# Tuning a minibinder against a deazaflavin-dependent oxidoreductase

The starting design is a 75-residue minibinder with three helices. Its second and third helices and its C-terminal tail rest against the target, a nitroreductase family deazaflavin-dependent oxidoreductase from Actinomycetota. All structures and binding outcomes here are computed predictions, and none comes from an experiment.

Target sequence: MARTKNQARLPPRWFIRTAWTVHRALYRWTGGRLGLRRPRPGAWGIMWLHTVGRRSGREHSVMLGYVEDGPNLVTLAMNGWGEGEPAWWLNLQAGPKTRVDLVGGPRLVTGRAAEGDERERLWARWREIDTELDAFAARRPGTTAVVVLEPRTG

Starting binder sequence: SIDEKIKRFFKRLYDILQKIYDENKGDPLLQYIVRFLQYLIIQIYEFLFPDDDGFTDEEVANFNEVLKFILNPPQ

This is the structural model for those sequences.
């Protein structure tokens, strides 16, 4: 059933940036001991994804929410529900083999976009946690990628 | 013990914030700020007391409304 355009309300950008900065500072200050979490019923896990800058060649890291799909980690390339693609997703497409930091330790992963039925199923999984998912995604002019991080052995 | 006093302090602080949240449903910005502060309380609590089951799944899930904005922020 199609709905009328719904413009989901965002907090002020200064709040978003401040909250993110505080969270990142706590993670770095504690040497990675604060700020990671396993997924819980009804709540995202929190991980750090490492990527190599496609232009700079330098390692970058980003804090992401995730859910589990069997052995895979799943996140969205939502860019704060703003326009454009997040740099981490562009970097990951250019260099898909990388690592994440999880509560249980680092994990080597390969990143890809979910397509077709896999995308639809994983979008629904994310919607179970964020009931406003579709409304926020509609604020973006393009399609929000569902990013799958598959474990790799070396 | 000192640990139990600290645990009670964090839980009381969480509850005070929850009262502010409940009393200010007409102020969405204040409600976001309160949820973020509650989130920080839980993060610090779990850092200090990693083996303690101090907050319920529902209390943890309350932060989804804030986490969805701060996890994967705009560049």
């Amino acid at each position: 059933m199609a709905r009328t355009k719904n413009q989901a309300r965002l907090p002020p950008r200064w709040f978003i940036r401040t909250a993110w900065t505080v969270h990142r500072a706590l993670y770095r200050w504690t040497g990675g001991r604060l700020g990671l979490r396993r997924p819980r019923p009804g709540a995202w896990g929190i991980m750090w994804l490492h990527t190599v800058g496609r232009r700079s060649g330098r390692e970058h890291s980003v804090m992401l929410g995730y859910v589990e799909d069997g052995p895979n980690l799943v996140t969205l390339a939502m860019n704060g529900w703003g326009e454009g693609e997040p740099a981490w997703w562009l970097n990951l497409q250019a260099g898909p083999k990388t690592r994440v930091d999880l509560v249980g330790g680092p994990r080597l992963v390969t990143g890809r976009a979910a397509e077709g039925d896999e995308r639809e199923r994983l979008w629904a999984r994310w919607r179970e946690i964020d009931t406003e998912l579709d409304a926020f995604a509609a604020r973006r002019p393009g399609t929000t990628a569902v990013v799958v991080l598959e474990p790799r052995t070396g | 013990s000192i640990d139990e006093k600290i645990k009670r302090f964090f839980k009381r602080l969480y509850d005070i914030l929850q009262k502010i949240y409940d009393e200010n449903k007409g102020d969405p910005l204040l409600q976001y700020i309160v949820r973020f502060l509650q989130y920080l309380i839980i993060q610090i609590y779990e850092f200090l007391f990693p083996d303690d089951d101090g907050f319920t799944d529902e209390e943890v899930a309350n932060f989804n409304e804030v986490l969805k904005f701060i996890l994967n922020p705009p560049q």

On helix 2, the binder's Leu29, Tyr32, Ile33 and Phe36 gather around target Phe15. Helix 3 lies against target Arg40 and Trp44, and the tail reaches target Leu64, Met78 and Gly80. Each design is made from, and compared with, the best one so far, called the reference. Mutations are always in the binder, and target residues are identified as such.

## Helices 2 and 3 and the tail

Lys68 rests on target Trp44 and forms salt bridges with target Asp130 and Glu132, while Leu71 touches target Leu64 and Gly65. Can the Lys68Ile + Leu71Val design out-bind the reference?

No, it is predicted to tie, so the starting design stays. Ile68 packs against target Trp44, Met78 and Trp126, and Val71 adds target Ile46 and Met63. New hydrophobic contact may offset the lost salt bridges.

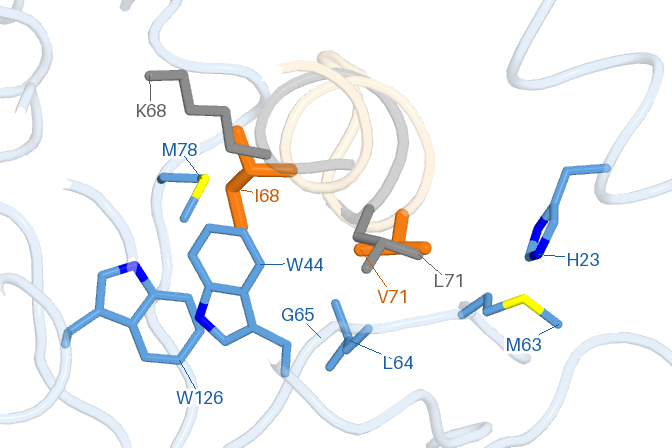
Lys68Ile + Leu71Val near target Trp44, Leu64 and Met78, with old side chains gray, new ones orange and target residues blue. Dashes in these pictures mark polar contacts in a single prediction; the description keeps to bonds found in a majority of the models.

Tyr39 hydrogen-bonds to target His23 and touches target Ile46, while Asn64 bonds to the backbone of target Gly42 and touches target Trp44. Does Tyr39Phe + Asn64Tyr strengthen or weaken the complex?

It does neither in the prediction, and the pair is dropped. Phe39 keeps the packing without the hydrogen bond, and Tyr64 bonds to the backbone of target Trp44 instead.

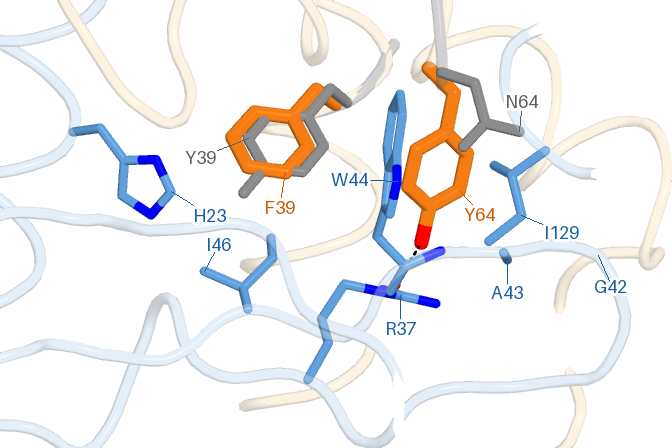
Tyr39Phe + Asn64Tyr beside target His23, Gly42, Trp44 and Ile46.

Phe47 lies against target Arg33 and Leu34, and Pro74 against target Arg13. Would the binder bind better or worse after Phe47Tyr + Pro74Gln?

Better, by prediction, and this design becomes the reference. Tyr47 keeps the same partners, while Gln74 settles against target Asn79. Replacing a rigid proline may let the tail fit this target loop, though neither mutation can be credited alone.

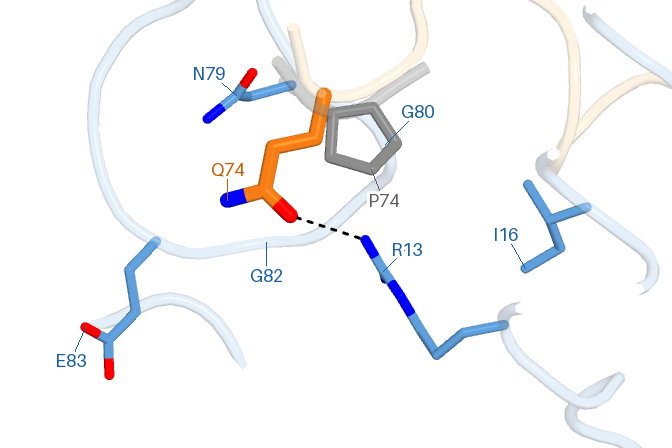
Pro74Gln with target Arg13, Asn79 and Gly80.

Ile33 touches target Phe15. Asn72 hydrogen-bonds to target Thr75 and to the target backbone at Met63, Gly65, Leu76 and Gly80. Does Ile33Trp + Asn72Ile hurt binding?

Yes, it hurts predicted binding and is discarded. Trp33 spreads over target Trp14, Phe15 and Thr18, but Ile72 merely touches target Met78 and Gly80, with all those hydrogen bonds gone. Losing the amide in this polar site is a plausible cause, although the bulky tryptophan could contribute.

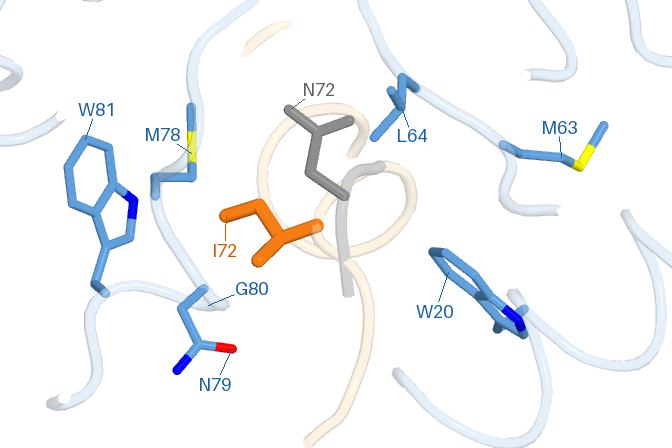
Asn72Ile among target Met63, Leu64, Met78 and Gly80.

Asp57, on helix 3, forms a salt bridge with target Arg40, and Pro73 sits on target Trp20. Can Asp57Ser + Pro73Ile out-bind the reference?

No, the computed result is a tie, and the reference stands. Ser57 only grazes target Arg40, and Ile73 shifts to target Gly80. The binder's Glu46 now pairs with that arginine, perhaps making up for the lost aspartate.

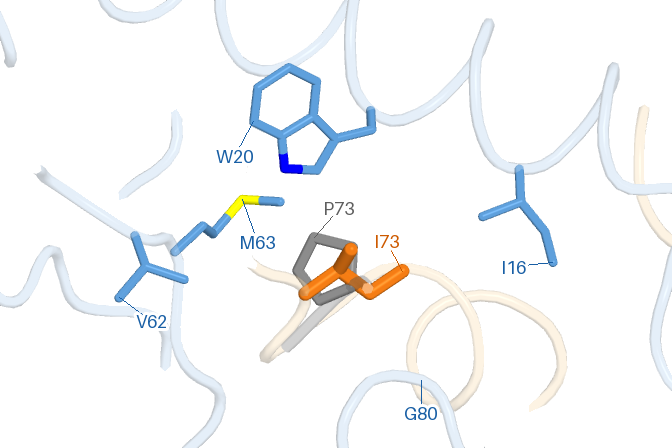
Pro73Ile near target Trp20, Val62 and Gly80.

Tyr39 contacts target His23 and Ile46, while Phe55, in the loop before helix 3, bonds through its backbone to target Arg40. Does Tyr39Leu + Phe55Tyr strengthen or weaken the complex?

Neither, as modelled, so both are left behind. Tyr55 keeps the backbone bond, but Leu39 has no lasting target contact. The binder's Gln43 takes over hydrogen bonding to target His23, which may cushion the loss.

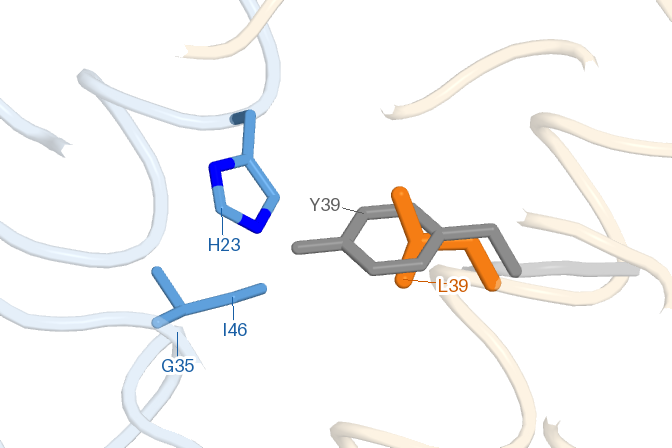
Tyr39Leu with target His23, Gly35 and Ile46.

Besides making its hydrogen bonds, Asn72 nestles against target Leu64 and Met78. Would binding be better or worse after Asn72Gln?

Neither, it is expected to be similar, and asparagine stays. Gln72 keeps that packing and bonds to target Thr75 and the target backbone at Leu76, Met78 and Gly80. A longer amide can apparently serve much the same polar site.

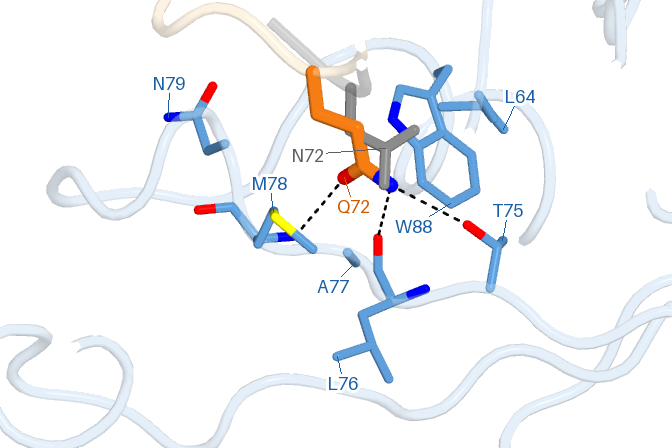
Asn72Gln among target Leu64, Thr75, Leu76 and Met78.

## Around the target's Arg37 to Trp44 loop

Asp53, in the binder's loop before helix 3, forms a salt bridge with target Arg40. Does Asp53Tyr hurt binding?

No, predicted binding is essentially unchanged, and the reference is kept. Tyr53 hardly reaches the arginine. The bridge may be dispensable because the binder's Asp57 offers the same residue another negative charge.

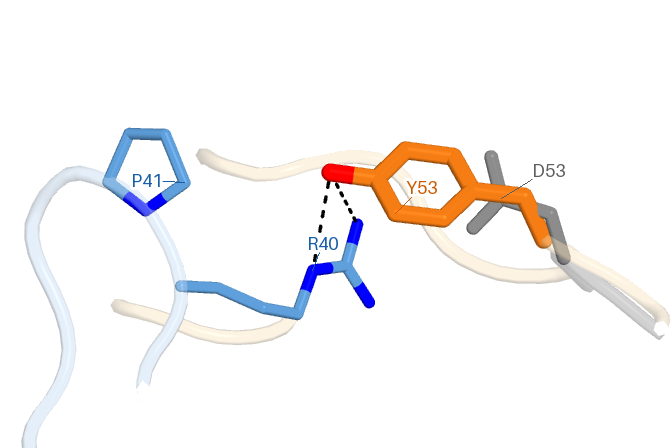
Asp53Tyr beside target Arg40 and Pro41.

Asn64 bonds to the backbone of target Gly42 and leans on target Trp44, while Gln74 touches target Asn79. Can Asn64Tyr + Gln74Ser out-bind the reference?

No, it is predicted to fall short and is dropped. Tyr64 touches target Ala43 and bonds to the backbone of target Trp44, while Ser74 trades target Asn79 for a hydrogen bond to target Arg13. Since Asn64Tyr was earlier part of a tie, suspicion leans toward the short serine, but this pair cannot settle it.

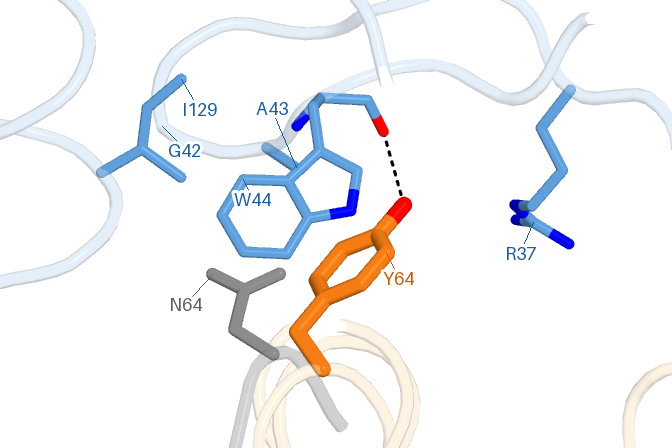
Asn64Tyr with target Gly42, Ala43 and Trp44.

Phe63, on helix 3, only brushes target Arg37. Does Phe63Thr strengthen or weaken the complex?

It strengthens the predicted complex greatly, and this design becomes the reference. Thr63 also makes only glancing contact, so its own interactions do not explain the gain. Elsewhere, the binder's Gln43 exchanges target Leu34 and Arg37 for the backbone of target Gly35, and the binder's Glu46 bridges to target Arg40. Removing a bulky, little-used ring may let the helices settle differently against this polar loop.

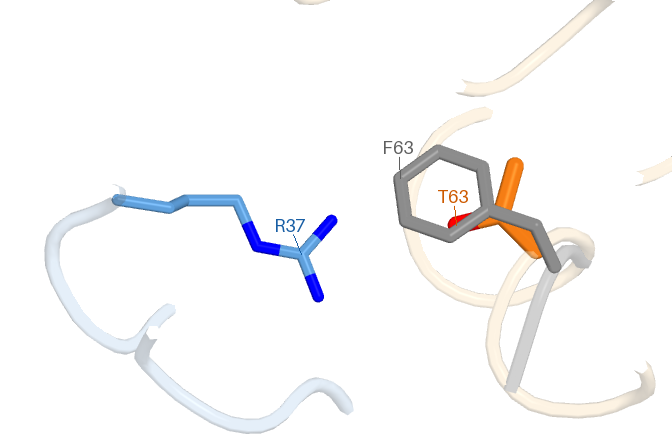
Phe63Thr next to target Arg37.

## Helix 1 and the start of helix 2

Ile2, on helix 1, has no lasting target contact, while Tyr32 rests on target Pro11 and Phe15. Would the binder bind better or worse after Ile2Asp + Tyr32Phe?

Neither, the prediction is similar, and the reference holds. Asp2 stays off the target and Phe32 keeps both partners, suggesting that this nonpolar patch needs no hydroxyl on the ring.

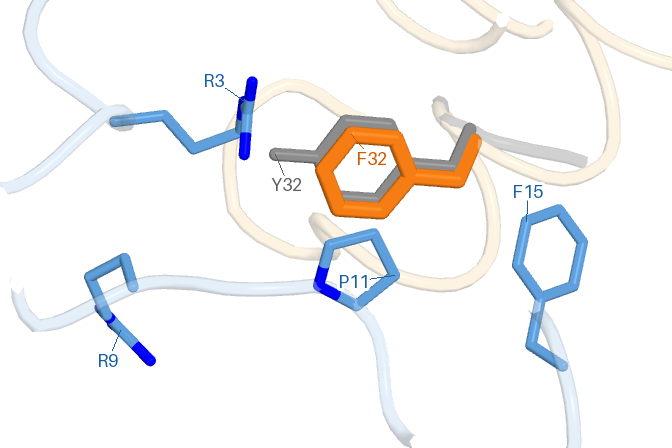
Tyr32Phe near target Arg9, Pro11 and Phe15.

Lys5 also lies outside the interface, unlike Tyr32 on target Pro11 and Phe15. Does Lys5Glu + Tyr32Phe hurt binding?

No, computed binding is about the same, and neither mutation is kept. Glu5 finds no partner. Phe32 adds contact with target Arg9 and Leu10, with no evident benefit.

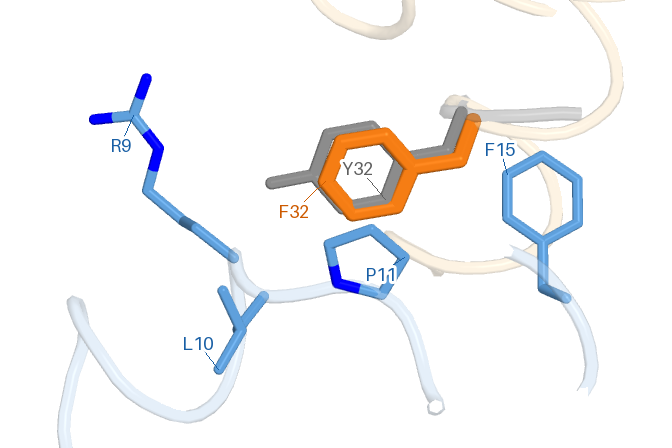
Tyr32Phe with target Arg9, Leu10, Pro11 and Phe15.

Neither Asp15 on helix 1 nor Asp27 in the following loop engages the target consistently. Can Asp15Gln + Asp27Asn out-bind the reference?

No, it ties in the prediction and is set aside. Both new amides remain clear of the target, so these charges are probably too remote to matter.

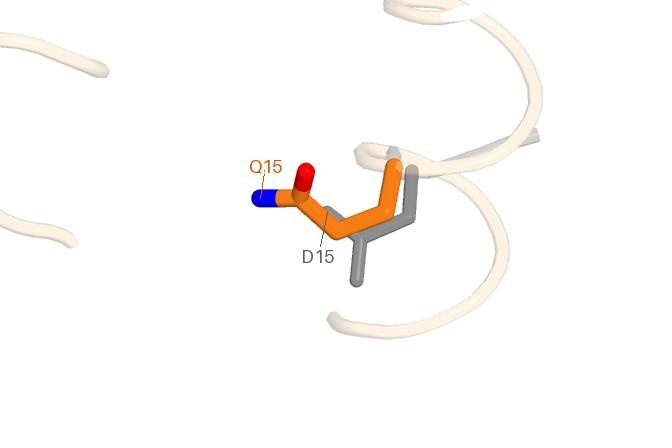
Asp15Gln, with no target residue near enough to be drawn.

Ile2 has no regular partner on the target. Does Ile2Asp alone strengthen or weaken the complex?

It is predicted to do neither, and isoleucine stays. Asp2 again makes no lasting contact. This suggests that its earlier tie alongside Tyr32Phe did not conceal two opposing effects.

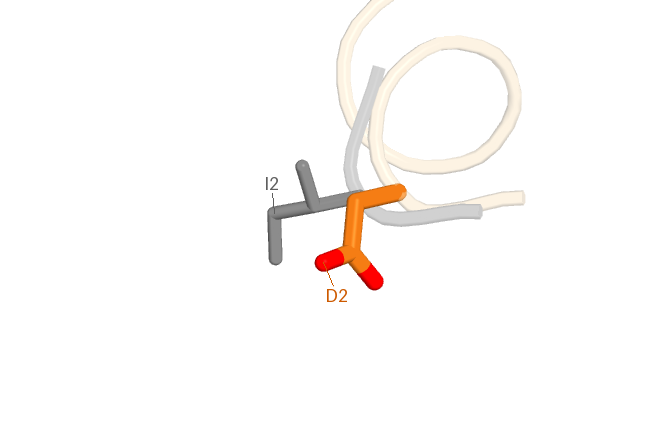
Ile2Asp, with no target residue within drawing distance.

## The tail and the middle of the interface

Leu40, on helix 2, lightly touches target Val22 and Leu26, while Asn72 bonds to target Thr75 and the nearby target backbone. Would binding be better or worse after Leu40Asn + Asn72Gln?

Worse, according to the prediction, so the reference stays. Asn40 only skims target Leu26, while Gln72 bonds to target Trp88 and the target backbone. Asn72Gln alone tied with an earlier reference, which casts suspicion on Leu40Asn. A polar amide may suit those hydrophobic surroundings poorly.

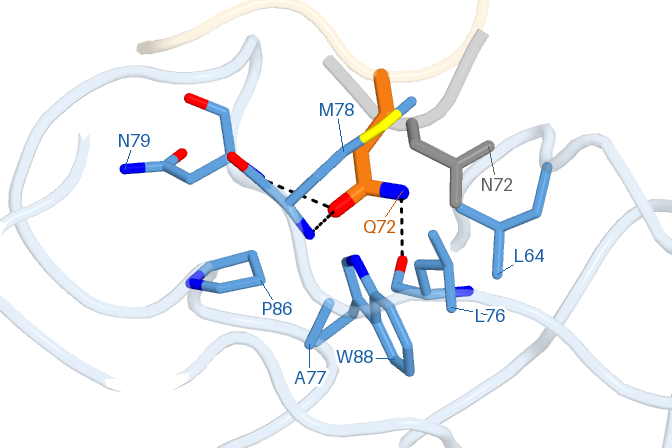
Asn72Gln among target Leu76, Met78, Asn79 and Trp88.

Ala61, on helix 3, makes faint contact with target Gly42 and Ala43. Does Ala61Gly hurt binding?

Yes, it hurts modelled binding, and alanine is retained. Gly61 has the same faint contacts, but the binder's Gln75 loses its hold on target Ala87 and a bond to the backbone of target Trp88. Glycine may loosen the helix that positions the tail.

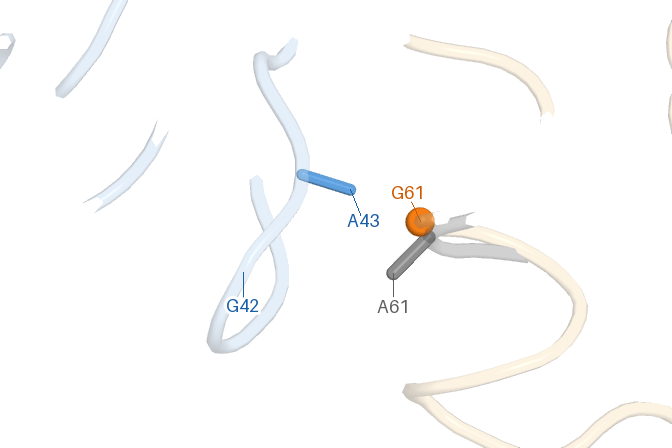
Ala61Gly beside target Gly42 and Ala43.

Gln74 lies against target Asn79. Can the Gln74Val design out-bind the reference?

No, its predicted binding falls short, so glutamine stays. Val74 touches target Gly80 instead, and the binder's Gln75 loses its bond to the backbone of target Trp88. Proline, serine and valine all miss target Asn79, suggesting that glutamine's longer polar side chain helps seat the tail.

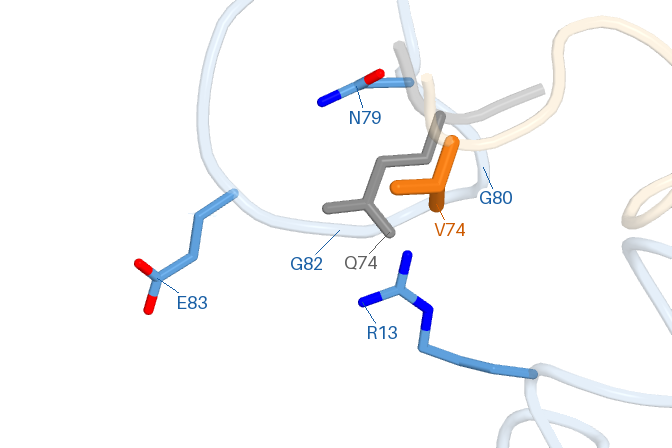
Gln74Val near target Arg13, Asn79 and Gly80.

Phe55 hydrogen-bonds through its backbone to target Arg40. Does Phe55Trp strengthen or weaken the complex?

Neither, as computed, and the reference is unchanged. Trp55 keeps the bond, as tyrosine did, which fits a contact that does not depend on the kind of ring.

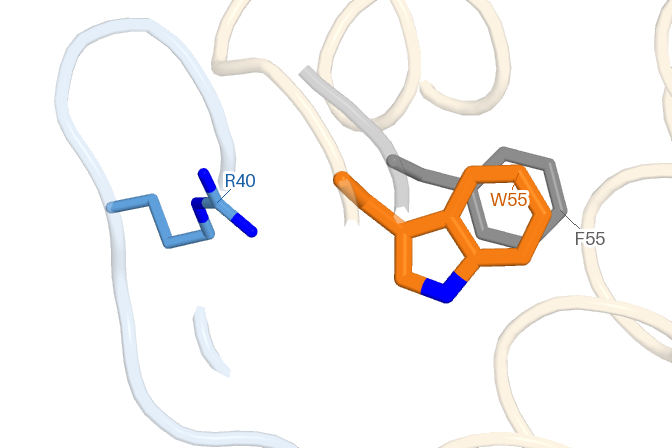
Phe55Trp next to target Arg40.

## The whole interface

The best design overall carries Phe47Tyr + Phe63Thr + Pro74Gln. It is predicted to bind far better than the starting design, with a confidently modelled interface.

Final binder sequence: SIDEKIKRFFKRLYDILQKIYDENKGDPLLQYIVRFLQYLIIQIYEYLFPDDDGFTDEEVANTNEVLKFILNPQQ

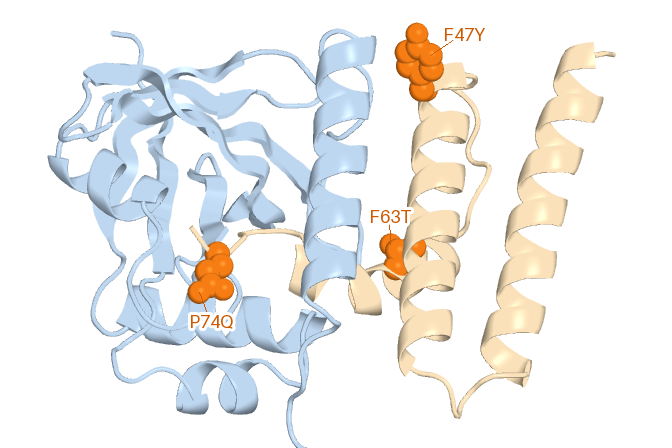
The final complex, with the target pale blue, the binder pale orange and the side chains that differ from the start as orange spheres.

The predictions favor a hydrophobic face on helix 2, where the binder's Leu29, Tyr32, Ile33 and Phe36 cover the target from Pro11 to Val22. Either tyrosine or phenylalanine serves at binder position 32. On helix 3, they strongly favor small, polar threonine over phenylalanine at 63, and they prefer alanine to glycine at 61. Acidic binder residues meet target Arg40, although individual salt bridges appear replaceable.

In the binder's tail, the predictions favor an amide at 72 to bond with the target backbone, and glutamine at 74 against target Asn79, with the binder's Gln75 reaching target Ala87 and Trp88. Tyrosine fits at binder position 47, though its own contribution is unresolved.

The clearest choices to avoid in the binder are phenylalanine at 63, glycine at 61 and valine at 74. Isoleucine at 72, asparagine at 40 and serine at 74 are also suspect, though each was seen only with a second mutation. The changes tried on helix 1, away from the target, offer no predicted gain.